# Mutating a nanobody against an RHS repeat protein

The target was an RHS repeat domain-containing protein from Enterobacteriaceae, possibly a single domain of it.

Target sequence: ELRREYDELGRLIQETAPDGDITRYRYDNPHSDLPCATEDATDSRKTMTWSRYGQLLSFTDCSGYVTRYDHDRFGQMTAVHREEG

Starting nanobody, numbered sequentially rather than by an antibody scheme: QVQLQESGGGLVQAGGSLRLSCAASRSIFYLANMNWYRQPPGMQRELVATIQPLDYAVYADSVKGRFTISRDRARNTVYLQMNSLKPEDTGVYYCNAYRINLATVEQEEYWGQGTQVTVSS

All structures and binding effects described here were predicted by computer, not measured in a laboratory.

## Trial 1: Q107E

Compared with the starting nanobody, Q107E in CDR3 produced tighter predicted binding. Gln107 had rested against the target's Met77, whereas glutamate only grazed Met77 and Val80. The hydrogen bond to the target's Phe74 backbone also passed from binder Asn33 to Gln52. These small shifts did not explain the gain. The variant became the reference, the best design so far.

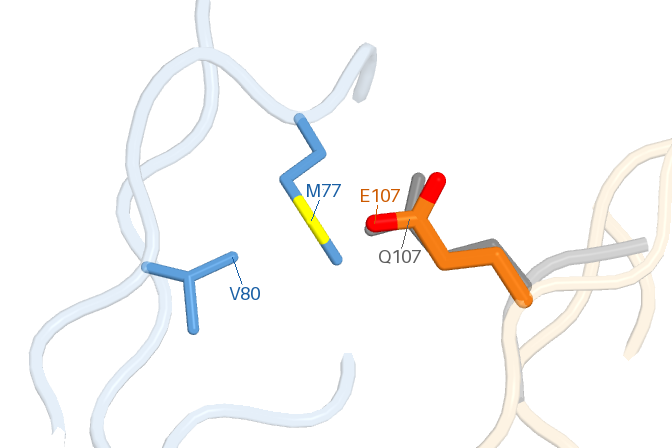
Q107E beside Met77 and Val80, with the old side chain gray, the new one orange and target residues blue. These views use one predicted model apiece and draw its polar contacts as dashes; the discussion ignores those that don't recur across predictions.

## Trial 2: Y30G/L102P

Carrying Y30G/L102P, the binder was about unchanged in predicted binding, and the reference stayed. In CDR1, Tyr30 had touched the target's Leu12 and hydrogen-bonded to Tyr27 and the Asp33 backbone; glycine gave all that up. In CDR3, Leu102 had lain against the target's Tyr25, Met48 and Trp50, while proline met Pro35 and Trp50. A compact, nonpolar residue seemed acceptable there, though the two mutations could have offset each other.

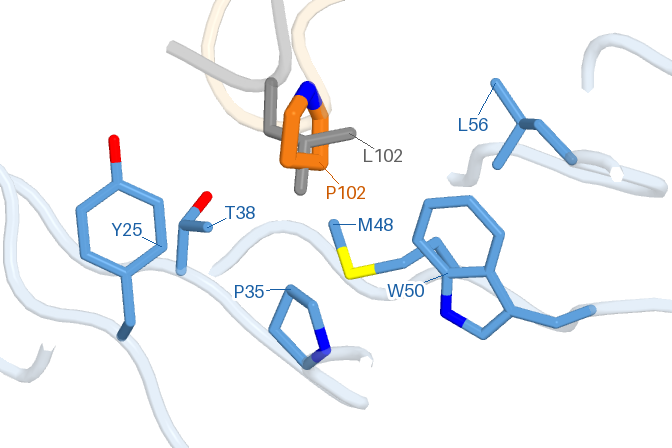
L102P with target residues including Tyr25, Pro35, Met48 and Trp50.

## Trial 3: L102Y

Modelled engagement of the target by the L102Y variant waned sharply, and it was dropped. Tyrosine kept leucine's contact with the target's Trp50 but lost Tyr25 and Met48, and binder Tyr30 lost its hydrogen bond to Tyr27. A broad, rigid ring probably fitted this hydrophobic patch less well than leucine did.

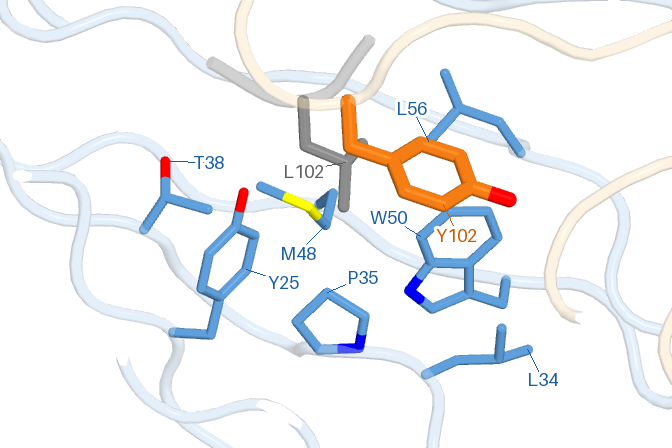
L102Y with target residues including Tyr25, Met48 and Trp50.

## Trial 4: S27T/Y98E

What S27T/Y98E did, basically, was reduce predicted binding, so neither was kept. The backbone of Ser27 in CDR1 had hydrogen-bonded to the target's Arg4, which threonine only brushed. In CDR3, glutamate traded Tyr98's contact with the target's Met77 for a hydrogen bond to Gln76. Either mutation could have been responsible.

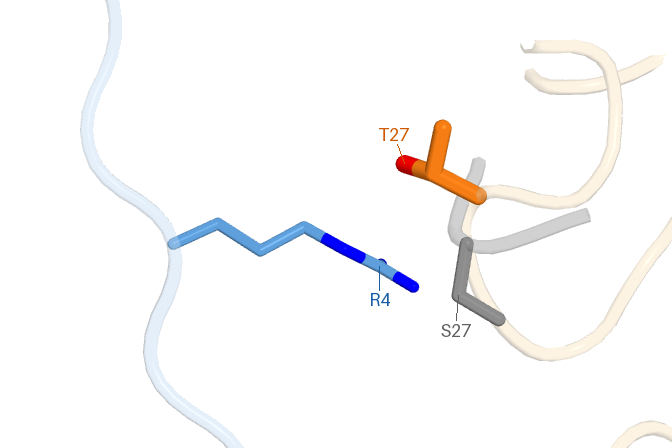
S27T next to the target's Arg4.

## Trial 5: P53F

Next came P53F in CDR2, and predicted binding was essentially unaffected by it. Proline had sat against the target's Gly54, while phenylalanine reached Asp33 and Leu34. There was apparently room for a ring beside these loops, but filling it brought no clear benefit. The reference kept proline.

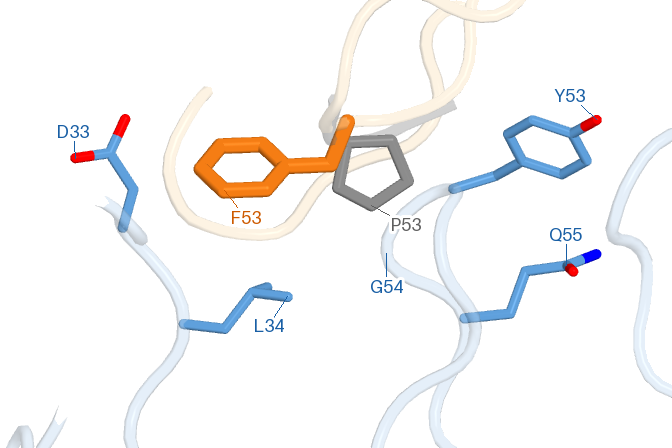
P53F near the target's Asp33, Leu34 and Gly54.

## Trial 6: Y56N

Against the reference, the computed outcome for Y56N was flat. Asparagine at this CDR2 position still leaned on the target's Tyr53, although binder Gln52 lost its hydrogen bond to Gln55. The contact evidently did not require an aromatic ring. Tyr56 stayed.

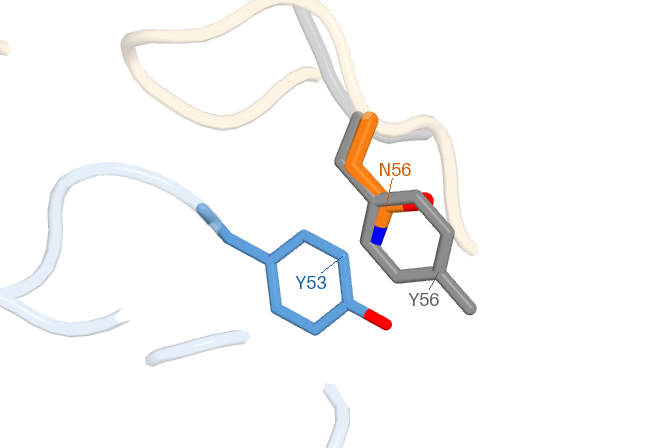
Y56N beside the target's Tyr53.

## Trial 7: A103R

A103R in CDR3 gave tighter predicted binding than the reference. Alanine had reached only the target's Thr23. Arginine kept that contact, extended to Leu2 and formed a salt bridge with Glu15, while binder Arg26 gained a hydrogen bond to the target's Gly10 backbone. Arginine plausibly suited the site because its long stem could lie along the surface and deliver a positive charge to the acid. Q107E/A103R became the reference.

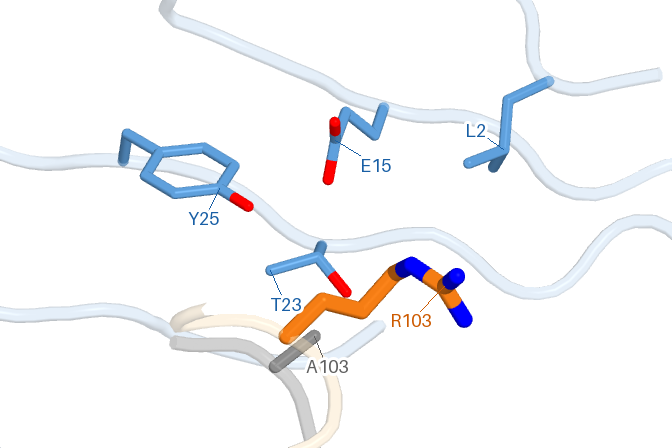
A103R with the target's Leu2, Glu15, Thr23 and Tyr25.

## Trial 8: L102Y

With L102Y added to the new reference, the binder was severely impaired in predicted binding. This time tyrosine touched the same target residues as leucine: Tyr25, Pro35 and Trp50. The losses appeared in CDR1, where Arg26 left the target's Tyr6 and Gly10, and Ser27 left Arg4. Accommodating the ring may have shifted the binder, so Leu102 was retained.

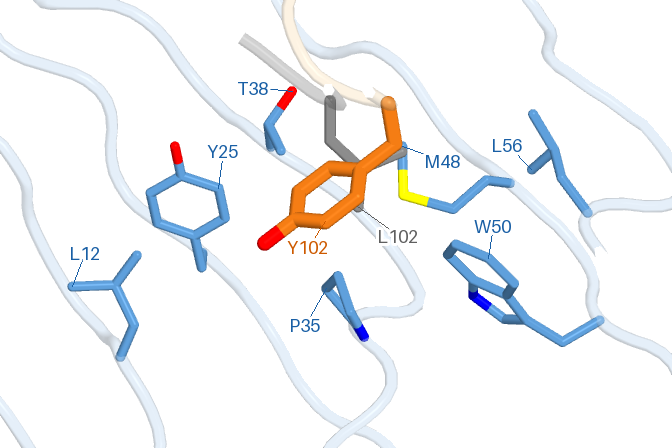
L102Y with target residues including Tyr25, Pro35 and Trp50.

## Trial 9: L31G

Predicted engagement by the L31G variant held roughly steady, and it was not adopted. Leu31 in CDR1 had covered the target's Pro35 and Trp50, whereas glycine just skimmed Leu34. Meanwhile, binder Pro53 reached Leu34, and the binder's Arg73 formed a salt bridge with the target's Asp33. These additions may have compensated for the missing side chain.

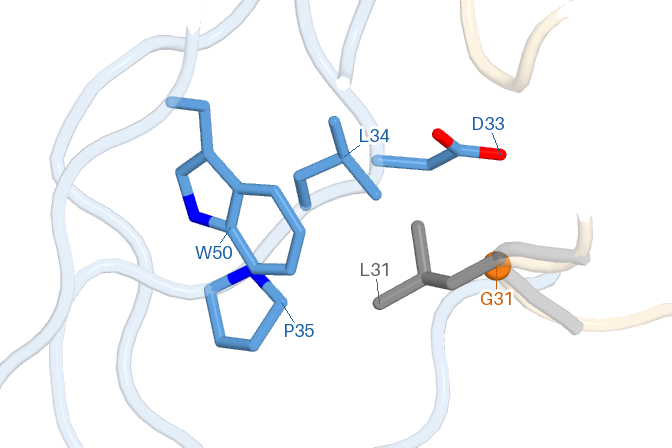
L31G near the target's Asp33, Leu34, Pro35 and Trp50.

## Trial 10: Y56R/L102Y

Y56R/L102Y cut predicted binding heavily and was discarded. Arg56 still met the target's Tyr53, and Tyr102 met Tyr25, Pro35 and Trp50, but the same CDR1 contacts vanished as in trial 8. L102Y alone had caused a large drop, so this said little about Y56R except that it offered no rescue.

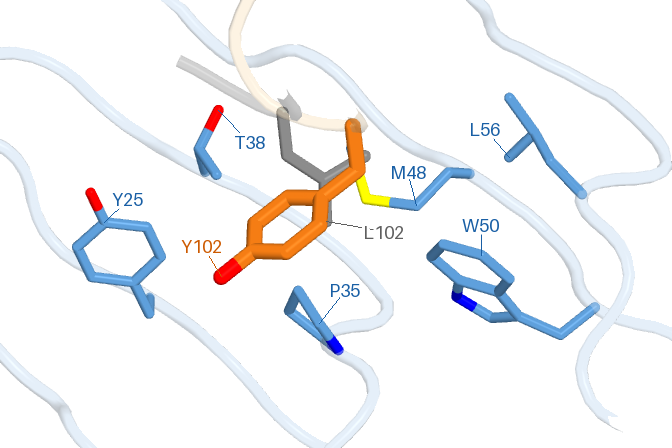
L102Y with nearby target residues, among them Tyr25, Pro35 and Trp50.

## Trial 11: Y56R/I100P

When Y56R/I100P was examined, predicted binding was greatly diminished, and the reference stood. Arg56 again kept contact with the target's Tyr53. Ile100 in CDR3 had nestled among the target's Leu56, Tyr69 and Met77; proline kept Leu56 and gained Trp50 but lost the others. CDR1 also let go of the target's Arg4, Tyr6 and Gly10. This trial alone could not divide the cost between the mutations.

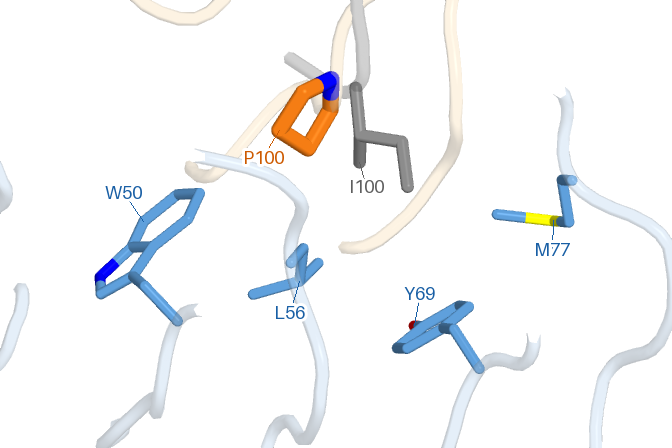
I100P with the target's Trp50, Leu56, Tyr69 and Met77.

## Trial 12: I100P

For I100P alone, the computed outcome was negative for binding, and isoleucine stayed. Proline contacted the target's Trp50 in place of Leu56, Tyr69 and Met77. It probably lacked the reach to fill that hydrophobic site, and it may have constrained the loop's backbone. The drop was smaller than in trial 11, suggesting that Y56R had added a cost there.

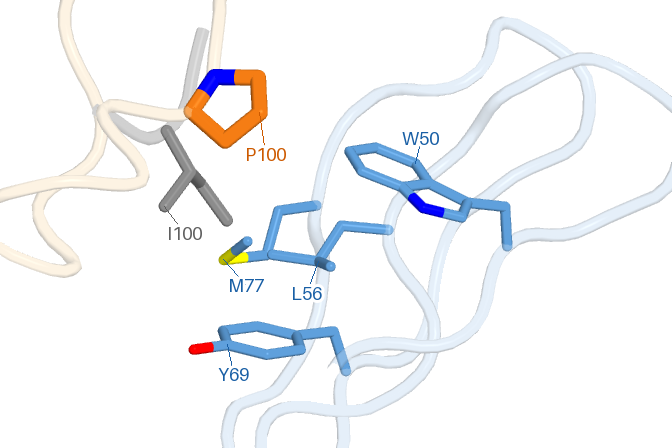
I100P on its own, near the target's Trp50, Leu56, Tyr69 and Met77.

## Trial 13: Y98L

Y98L produced looser predicted binding than the reference and was set aside. Tyr98 had only glanced off the target's Met77, and leucine did no more at Gln76, so direct contacts explained little. However, binder Ile100 lost the target's Tyr69, and binder Arg99 came close to the likewise positive Arg4. Tyr98 may have helped hold CDR3 in shape.

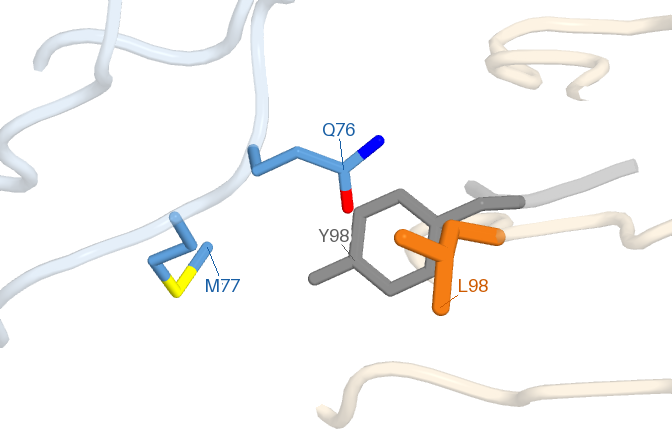
Y98L near the target's Gln76 and Met77.

## Trial 14: T50Y

Carrying T50Y in CDR2, the binder was strongly impaired in modelled binding. Threonine had sat against the target's Phe74. Tyrosine touched both Phe74 and Gly75 and hydrogen-bonded to their backbone, but binder Asn33 and Gln52 both lost their hydrogen bonds to the target's Gln55. The larger residue probably crowded this polar network, and the reference kept Thr50.

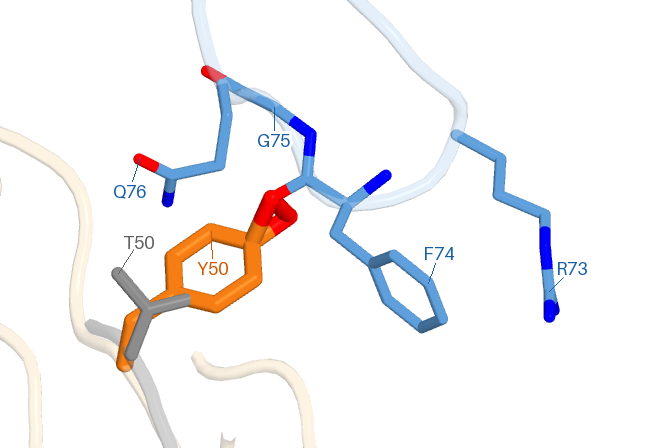
T50Y beside the target's Arg73, Phe74, Gly75 and Gln76.

## Trial 15: S27I/A32S

Predicted engagement intensified with S27I/A32S, both in CDR1. Like serine, Ile27 lay against the target's Arg4, perhaps offering more nonpolar surface to the arginine's stem. Position 32 made no lasting target contact before or after, but neighboring Leu31 gained the target's Leu34. Neither mutation was tested alone, so the credit could not be assigned. Both joined the reference.

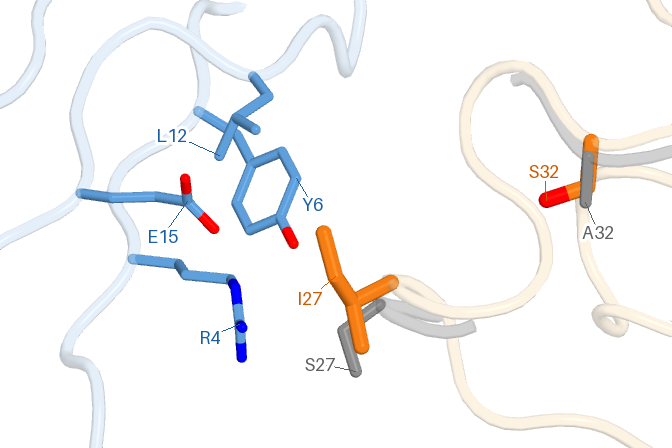
S27I/A32S with the target's Arg4, Tyr6, Leu12 and Glu15.

## Trial 16: Y30F/R103T

The effect of Y30F/R103T was to reduce predicted binding, and it was rejected. Phe30 still touched the target's Leu12 and Tyr25 but lacked the hydroxyl for bonding to Tyr27. Thr103 hydrogen-bonded to the target's Thr23 while giving up Leu2 and the Glu15 salt bridge. Losing arginine was a plausible cause given trial 7, though Y30F could have contributed.

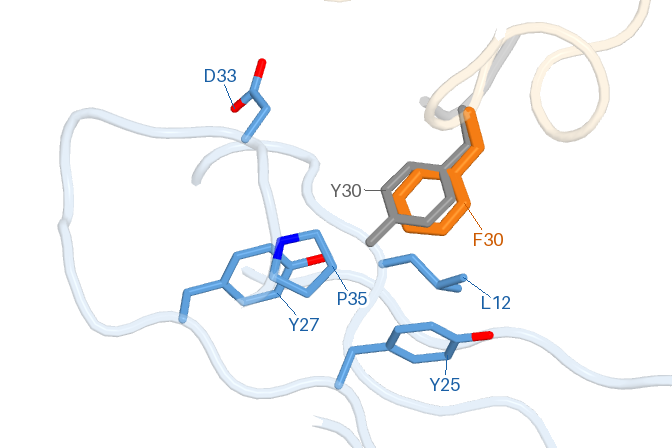
Y30F with target residues including Leu12, Tyr25 and Tyr27.

## Trial 17: Y30D/L102K

Y30D/L102K was examined next; predicted binding was sharply diminished, and the reference held. Asp30 lost tyrosine's contacts and put a negative charge near the target's Asp33. Lys102 kept the target's Tyr25 and exchanged Trp50 for Pro35, bringing charge to a hydrophobic patch. Both looked chemically mismatched, but their separate costs were unknown.

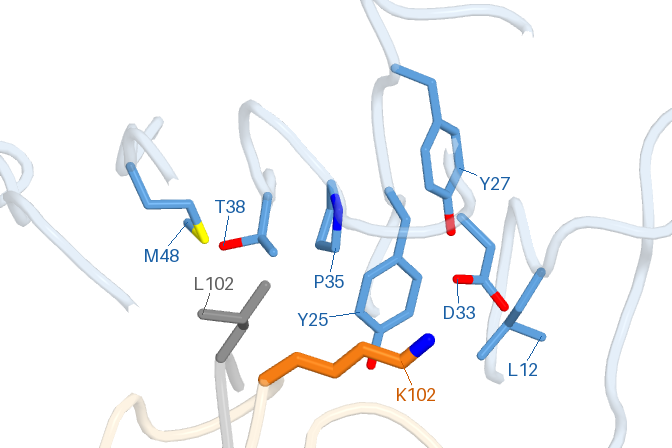
L102K with target residues including Tyr25, Pro35 and Met48.

## Trial 18: Y56F/L102F

The computed outcome for Y56F/L102F was strongly negative, and neither was kept. Phe56 preserved contact with the target's Tyr53, and Phe102 added Met48, Leu56 and Phe59 to leucine's Tyr25 and Trp50. Yet binder Asn33 lost its bond to Gln55, Ile100 lost Tyr69, and Arg103 lost its salt bridge. Although not isolated, L102F echoed L102Y, suggesting that a ring here unsettled other contacts.

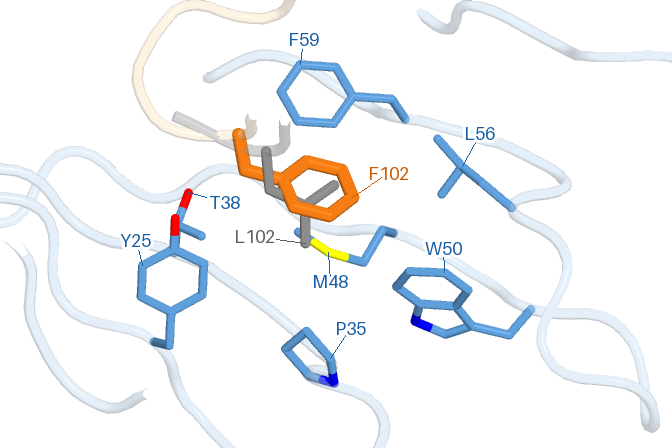
L102F with target residues including Tyr25, Met48, Trp50, Leu56 and Phe59.

## What this target wants from a binder

The best design came from trial 15 and carried S27I/A32S/A103R/Q107E. It had a confidently modelled interface and was predicted to bind far better than the starting nanobody.

Final sequence: QVQLQESGGGLVQAGGSLRLSCAASRIIFYLSNMNWYRQPPGMQRELVATIQPLDYAVYADSVKGRFTISRDRARNTVYLQMNSLKPEDTGVYYCNAYRINLRTVEEEEYWGQGTQVTVSS

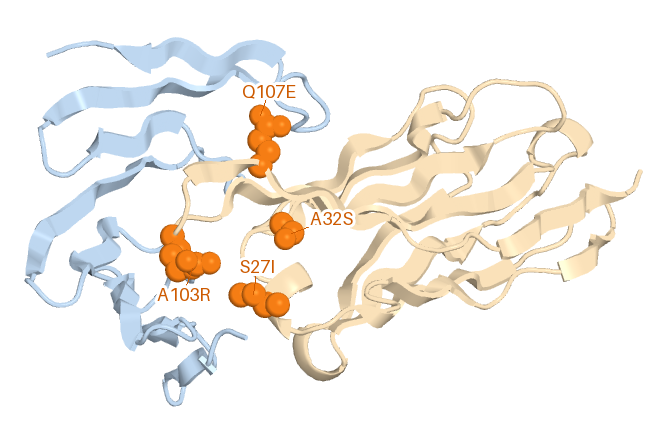
The final complex, with the target pale blue, the binder pale orange and side chains that differ from the start as orange spheres.

The predictions favored moderately sized hydrophobic side chains in CDR3: Ile100 against the target's Leu56, Tyr69 and Met77, and Leu102 against Tyr25 and Trp50. They also favored a long, positive Arg103 reaching the target's Glu15, along with Tyr98, Glu107 and the Ile27/Ser32 pair, whose benefits were less well explained.

Around the target's Phe74, they favored a small residue at binder position 50, leaving Asn33 and Gln52 bonded to the target's Gln55. Binder Leu54 against Tyr53, and Asp61 paired with the target's Arg73, also supported the modelled interface but were never varied. Binder positions 31, 53 and 56 each tolerated a substitution without gaining from it.

The predictions disfavored tyrosine at binder positions 50 and 102, proline at 100 and leucine at 98. Evidence from paired mutations also argued against phenylalanine or lysine at 102, aspartate at 30 and arginine at 56. Overall, they favored side chains that fitted without displacing neighboring contacts over those that simply touched more of the target.